The starting design is a 125-residue nanobody that rests its CDR2 and CDR3 loops against the C-terminal domain of the bacterial flagellar motor switch protein FliG, mostly near that domain's N-terminal end.

Target sequence: MFQQLPILDFDEIEHIDDRLVMDAIAKSNNINITLALIDASTAIKTKIFKNMPRSRASIIREEMINKLKTYTPRGGELAQRYILELINKRIIEDL

Starting nanobody: QVQLQESGGGLVQPGGSLRLSCAASGLTKRIITMGWFRQAPGKEREFVAMIGRIVHRSDYADSVKGRFTISRDNGKNTVYLQMDSLKPEDTAVYYCAAALARSRYGRSLSDYDSWGQGTQVTVSS

Predicted complex (target, then binder):
């Protein structure tokens, strides 16, 4: 029995099809995406932002600034894990 | 199951090039990773290169990095190994492999579930 998920780390989403990212982002709320991106690399931010409407991206960029004072690395980690879970679920459903 | 067929091996002079192909058939939608391994006479089978189907990233053994390139045919279940600047120590039987589950690195024999029968590459002056 194979037990590993197709995508192991959040940083790997830079290298997957845009459609998978777009699907997960469409199912995620702005607060979760905001927390997931604060500590993310520029490459990951670019990948995520290109897979949503420009108006939504502008709102989230503003929220990332607003949330800095209350941000914790644990909260960011949990938010990233949620997005990764959505992506993996979609990949498994497509199999 | 997944069936793999290598092609493109042969005899080449040092400094030459070869392009190996590996065609996959069967339950190919379940393939997560494709890889190339090689085995020289009297040696253990060793990792050469891998490429992910879902995560579009490749990796190489240090001994071939910069000389070999793994690639995938879009929309088909074929992987290629372009081998340039070949050396006598590259002489081996080259095996294609496929994995149905993700491993972190995809560099170990045990990471792969299906294997081709191999194609001989001989680099000799």
């Amino acid at each position: 029995m194979f037990q590993q998920l197709p995508i192991l780390d959040f940083d790997e989403i830079e290298h997957i099809d845009d459609r998978l990212v777009m699907d997960a982002i469409a199912k995620s709320n702005n607060i979760n995406i905001t927390l997931a991106l604060i500590d993310a690399s520029t490459a990951i931010k670019t990948k995520i932002f290109k897979n949503m409407p420009r108006s939504r991206a502008s709102i989230i960029r503003e929220e990332m600034i607003n949330k800095l004072k209350t941000y914790t690395p644990r909260g960011g980690e949990l938010a990233q894990r949620y997005i990764l879970e959505l992506i993996n679920k979609r990949i498994i459903e497509d199999l | 199951q997944v069936q793999l067929q290598e092609s493109g091996g042969g005899l080449v002079q040092p400094g030459g090039s070869l392009r190996l192909s590996c065609a996959a058939s069967g339950l190919t939608k379940r393939i997560i990773t494709m890889g190339w391994f090689r085995q020289a006479p009297g040696k253990e089978r060793e990792f050469v290169a891998m490429i992910g189907r879902i995560v579009h990233r490749s990796d190489y053994a240090d001994s071939v990095k910069g000389r070999f390139t793994i690639s995938r045919d879009n929309g088909k279940n074929t992987v290629y190994l372009q081998m340039d600047s070949l050396k006598p120590e590259d002489t081996a039987v080259y095996y294609c492999a496929a994995a149905l589950a993700r491993s972190r690195y995809g560099r170990s024999l045990s990471d792969y579930d299906s294997w081709g029968q191999g194609t001989q590459v001989t680099v000799s002056s």

Residues are numbered sequentially along each chain, without an antibody numbering scheme. All structures and binding effects here are computed, not measured.

In CDR2, I54 packs against target I7 and I91, V55 against target E12, and H56 lies along target H15 to D17. In CDR3, R102 and R104 flank target L8 and form salt bridges with target E12 and D9, respectively. Each trial swaps nanobody residues in the running best, initially this design.

A101S changes a CDR3 alanine with no steady target contact. Before it goes on the order sheet, is it predicted to hurt binding? Yes, badly. Serine makes no steady contact either, and neighbouring R102 stops packing against target L8, which suggests an indirect disturbance of the loop.

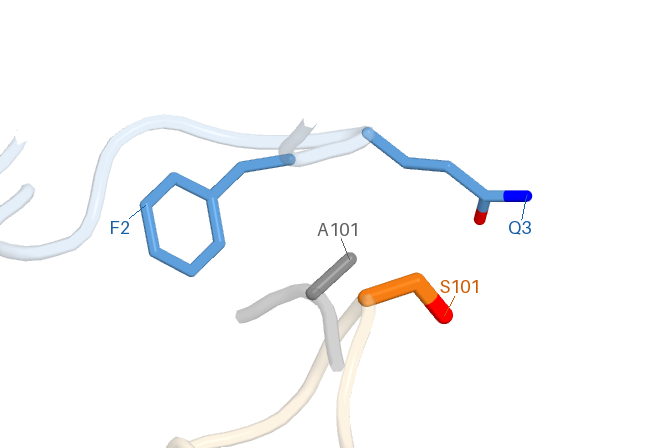
A101S near target F2 and Q3, with the old side chain gray, the new one orange and target residues blue. The close-ups each come from a single predicted structure, whose polar contacts are dashed; the text counts only contacts that most of the models share.

V55K replaces the valine resting on target E12. Is predicted binding diminished? Yes, greatly, and the model cannot place the variant confidently. A lysine beside a glutamate looks attractive, but this spot may need compact, nonpolar packing.

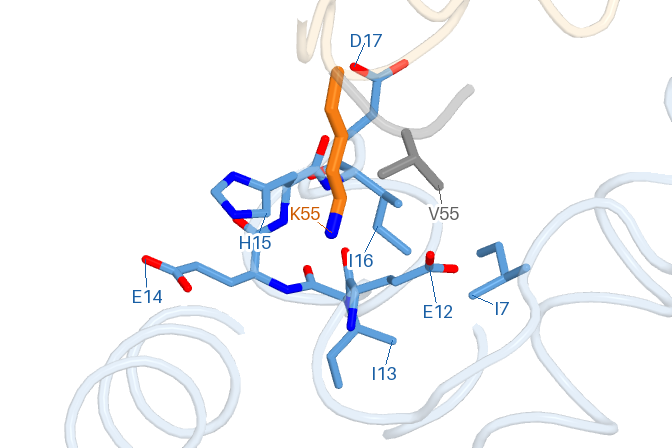
V55K laid onto the earlier pose, near target I7, E12 and I16.

V55I, H56N and R102S come together. V55 touches target E12; H56 hydrogen-bonds to target H15 and D17 and packs on H15 and I16; R102 reaches target P6, L8 and E12. Do the swaps help or harm predicted binding? They harm it severely, leaving no reliable pose. With both loops altered, no single swap can be blamed.

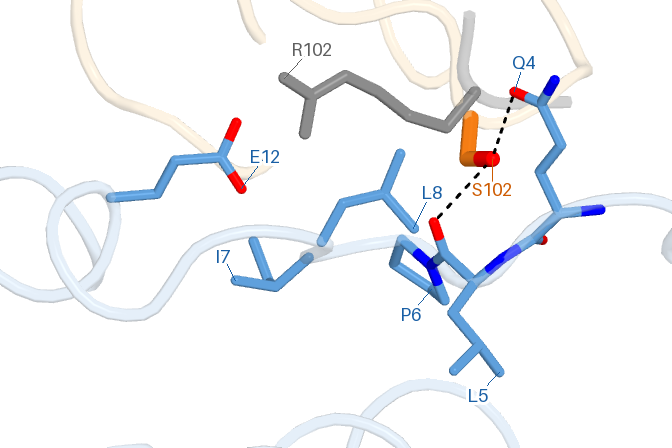
R102S near target P6, L8 and E12.

R102K replaces the arginine that hydrogen-bonds to the target P6 backbone, packs on L8 and pairs with E12. Should we expect it to hurt binding? Yes, considerably. Lysine holds no steady contact and the pose shifts: nanobody R57 takes up target E12, while R104 loses target D9. Positive charge alone is apparently not enough here.

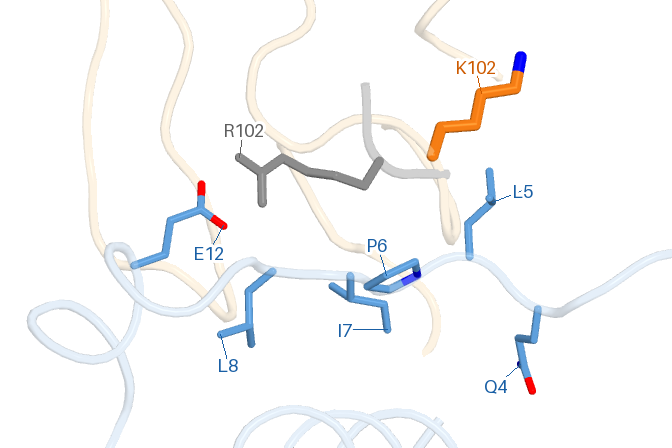
R102K near target P6, L8 and E12.

A101L, R104K and D113S all fall in CDR3, where only R104 of the three holds the target, at L8 and D9. Is modelled binding diminished? Yes, plainly. L101 packs on target Q4, S113 has no steady contact, and R57 pairs with target E12. K104 keeps the D9 salt bridge but loses the L8 packing, which may contribute.

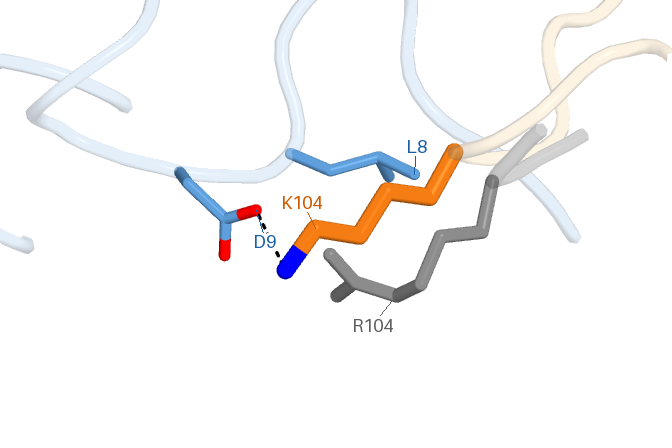
R104K beside target L8 and D9.

A101F puts a ring in place of the non-contacting alanine. Does it help or harm, by prediction? It harms. Phenylalanine only grazes target Q4, so its bulk seems to buy little useful packing.

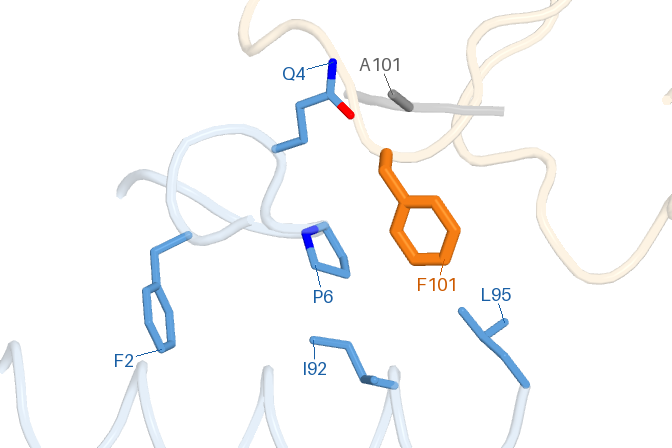
A101F near target F2, Q4 and P6.

I54M, V55I and A101R change the residues packing on target I7, I91 and E12, along with the non-contacting alanine. Would the model warn against ordering this one? Yes, predicted binding suffers badly, and no trustworthy pose emerges. Reshaping two adjacent packing residues may spoil CDR2's fit, though the arginine could also be responsible.

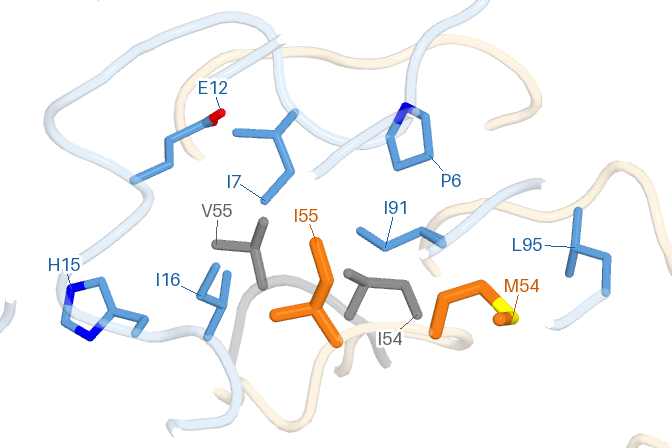
V55I and I54M near target I7, E12, I16 and I91.

D113Y replaces a CDR3 aspartate with no steady hold on the target. Is computed binding diminished? Yes, sharply. Tyrosine makes no steady contact either, but R102 loses its hydrogen bond to the target P6 backbone, and R57 pairs with target E12. The effect looks indirect, perhaps through loop shape.

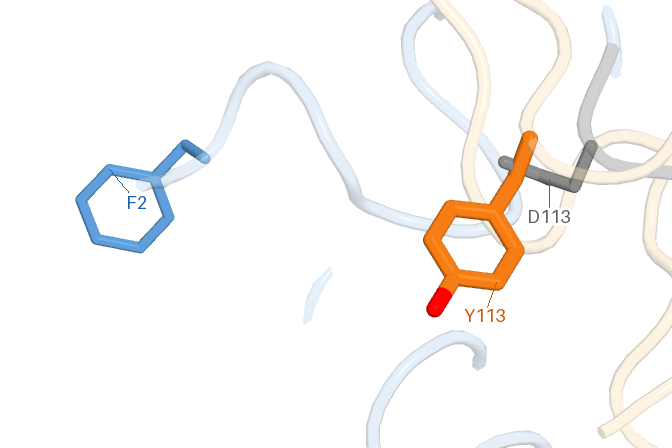
D113Y with target F2.

A101T, R102F and D113Y combine changes at two non-contacting positions with removal of the arginine on target P6, L8 and E12. Do they help or harm predicted binding? They help, and all three are carried into the new running best.

T101 hydrogen-bonds to the target L5 backbone and packs on L8. F102 forms backbone-to-backbone hydrogen bonds with target P6 and L8 and packs on E12. I32 in CDR1 gains target P6 and V55 gains target I7 and I16, while R104 gives up its L8 packing and D9 salt bridge. Y113 still has no steady contact. Backbone pairing, which suits an exposed target loop, probably outweighs the lost salt bridges, but no single swap can take the credit.

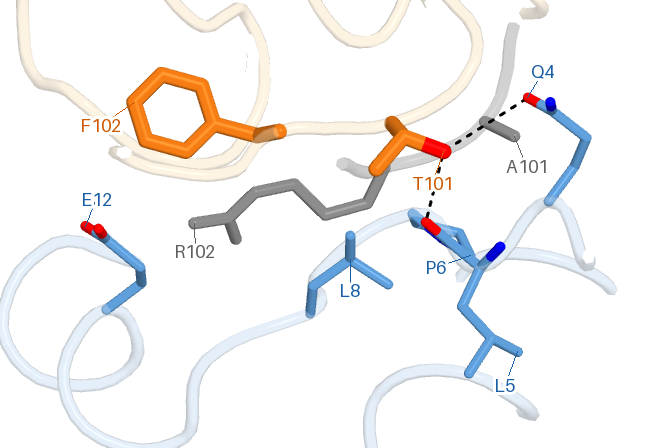
R102F and A101T near target L5, P6, L8 and E12, with the old binder laid onto the new pose.

I54L, R57D and F102W come next. I54 now packs on target I16 and I91, R57 meets target E12 and H15, and F102 lies along target P6, L8 and E12. Are the swaps expected to hurt binding? Yes, heavily, and the pose becomes uncertain. Aspartate could repel target E12, or tryptophan could be too large; the trial cannot separate these.

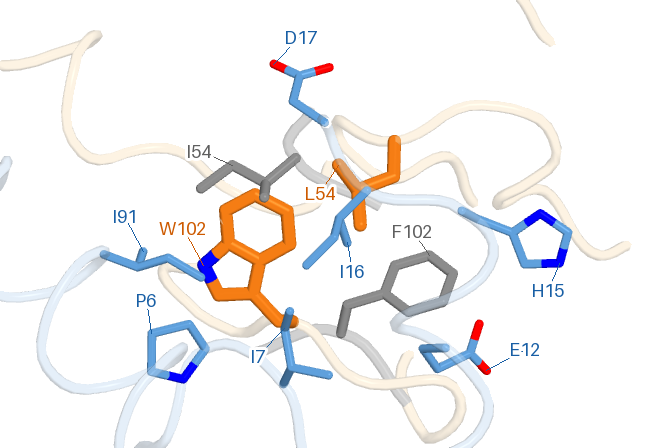
F102W and I54L laid onto the earlier pose, near target P6, E12, I16 and I91.

I32L, V55L and R104K are conservative swaps. I32 touches target P6, V55 sits among target I7, E12 and I16, and R104 only brushes target D9 and E12. Is predicted binding diminished? Yes, by a wide margin, with no dependable pose. Leucine branches farther from the backbone than isoleucine or valine, so shape may matter as well as hydrophobicity.

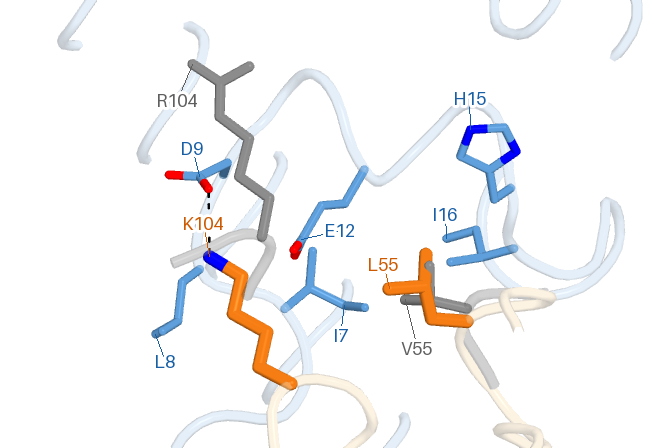
V55L and R104K near target I7, D9, E12 and I16.

F102Y adds a hydroxyl to the residue that pairs with the target P6 and L8 backbone and packs on E12. Does it help or harm in the model? It helps, and Y102 joins the running best. Tyrosine keeps the same contacts, while R104 gains packing, a backbone hydrogen bond and a salt bridge with target E12. The benefit may come through that neighbour, since the contacts show no direct role for the hydroxyl.

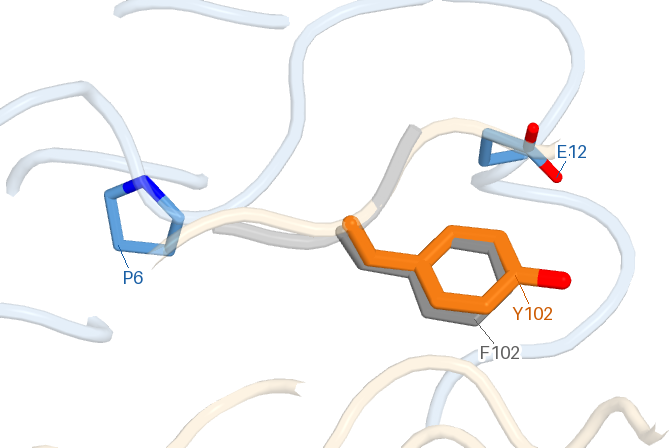
F102Y beside target P6 and E12.

R104Y replaces the arginine that now grips target E12 and hydrogen-bonds to the target D11 backbone. Before ordering, should we expect it to hurt binding? Yes, greatly, and the model settles on no convincing pose. Tyrosine cannot form a salt bridge, a likely handicap on this acidic stretch.

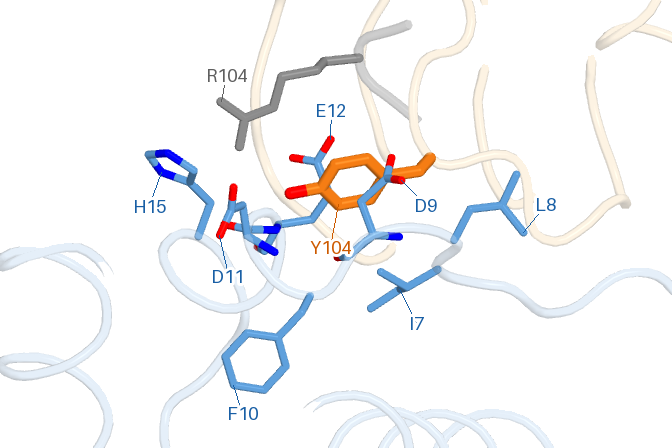
R104Y laid onto the earlier pose, near target D9, D11 and E12.

R30Y, R57Q and L100M touch all three loops. R30 grazes target Q3, R57 packs on target H15, and L100 packs on target Q3. Is modelled binding diminished? Yes, severely, with no clear placement. These modest contacts do not explain so large a drop.

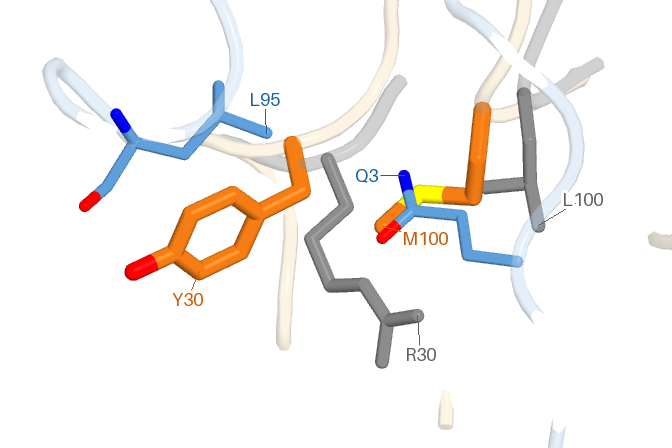
R30Y and L100M laid onto the earlier pose, with target Q3 and L95.

I32L, R53L and V55A alter the contact with target P6, a glancing touch on target L95, and the packing among target I7, E12 and I16. Help or harm for predicted binding? Substantial harm, and the pose is unreliable. Alanine may underfill valine's niche, though its effect is not isolated.

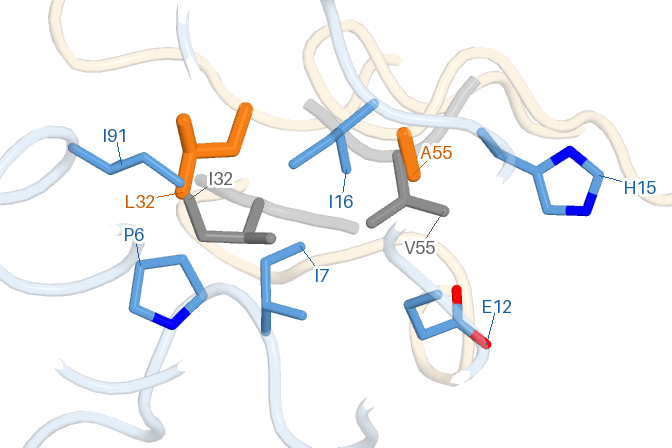
V55A and I32L near target P6, I7, E12 and I16.

K29W, V55M and R104H replace a CDR1 lysine skimming target L95, the valine among target I7, E12 and I16, and the arginine on target D11 and E12. Does the model expect binding to suffer? Yes, badly, and it cannot dock the variant with confidence. Histidine, shorter and mostly uncharged, probably serves E12 poorly, but the other swaps may share the blame.

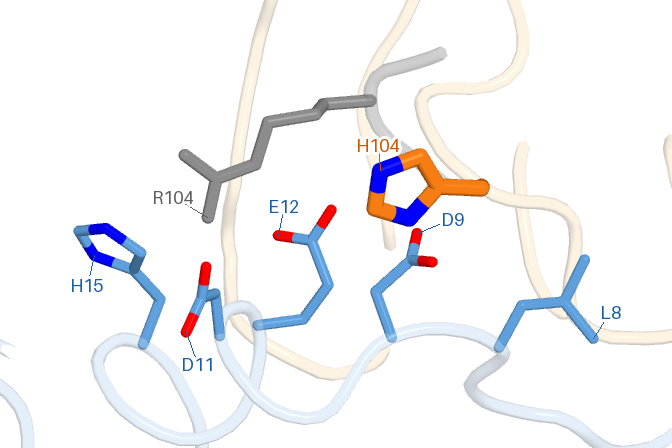
R104H laid onto the earlier pose, near target D9, D11 and E12.

I54F, R57L and Y102F change the residues packing on target I91, H15 and E12, respectively. Is predicted binding diminished? Yes, greatly, and no firm pose results. F102 supported a pose earlier, so the CDR2 swaps probably add to the cost of losing the hydroxyl.

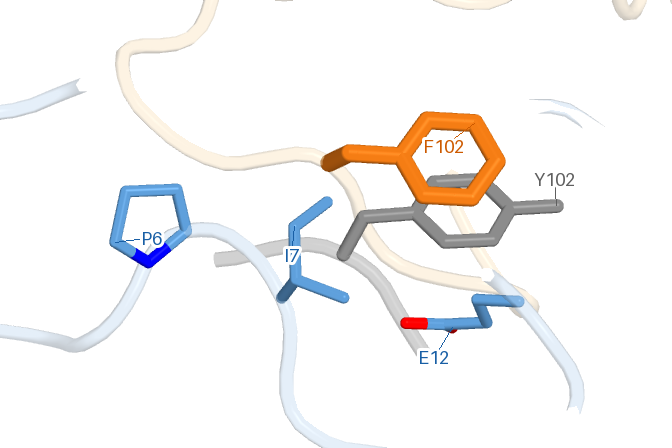
Y102F near target P6, I7 and E12.

The best design overall carries A101T, R102Y and D113Y. It is predicted to bind better than the start, with a confidently modelled interface.

Final nanobody: QVQLQESGGGLVQPGGSLRLSCAASGLTKRIITMGWFRQAPGKEREFVAMIGRIVHRSDYADSVKGRFTISRDNGKNTVYLQMDSLKPEDTAVYYCAAALTYSRYGRSLSDYYSWGQGTQVTVSS

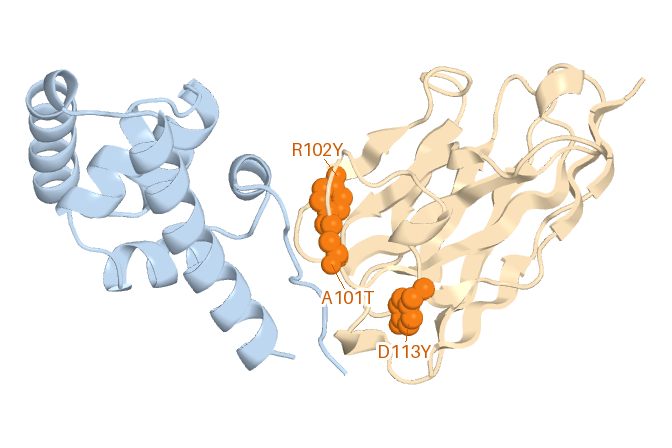
The final complex, with the target pale blue, the nanobody pale orange and side chains that differ from the start as orange spheres.

The predictions favor a binder whose CDR3 follows the target backbone from L5 to L8, with threonine at 101 and an aromatic residue at 102, tyrosine ahead of phenylalanine. Arginine at 104 suits target D11 and E12, while S103 and Y105 meet target D9. Y113 comes along without a demonstrated benefit.

Elsewhere they favor keeping branched, nonpolar side chains: I32 on target P6, I54 on target I91, and V55 among target I7, E12 and I16. H56, never swapped alone, supplies hydrogen bonds to target H15 and D17, and R57 packs on H15.

They argue against lysine at 55 or 102, tyrosine at 104, and A101S, A101F or D113Y alone in the starting design. Every variant that changes V55 fares far worse, though mostly alongside other swaps, so even conservative changes there deserve caution.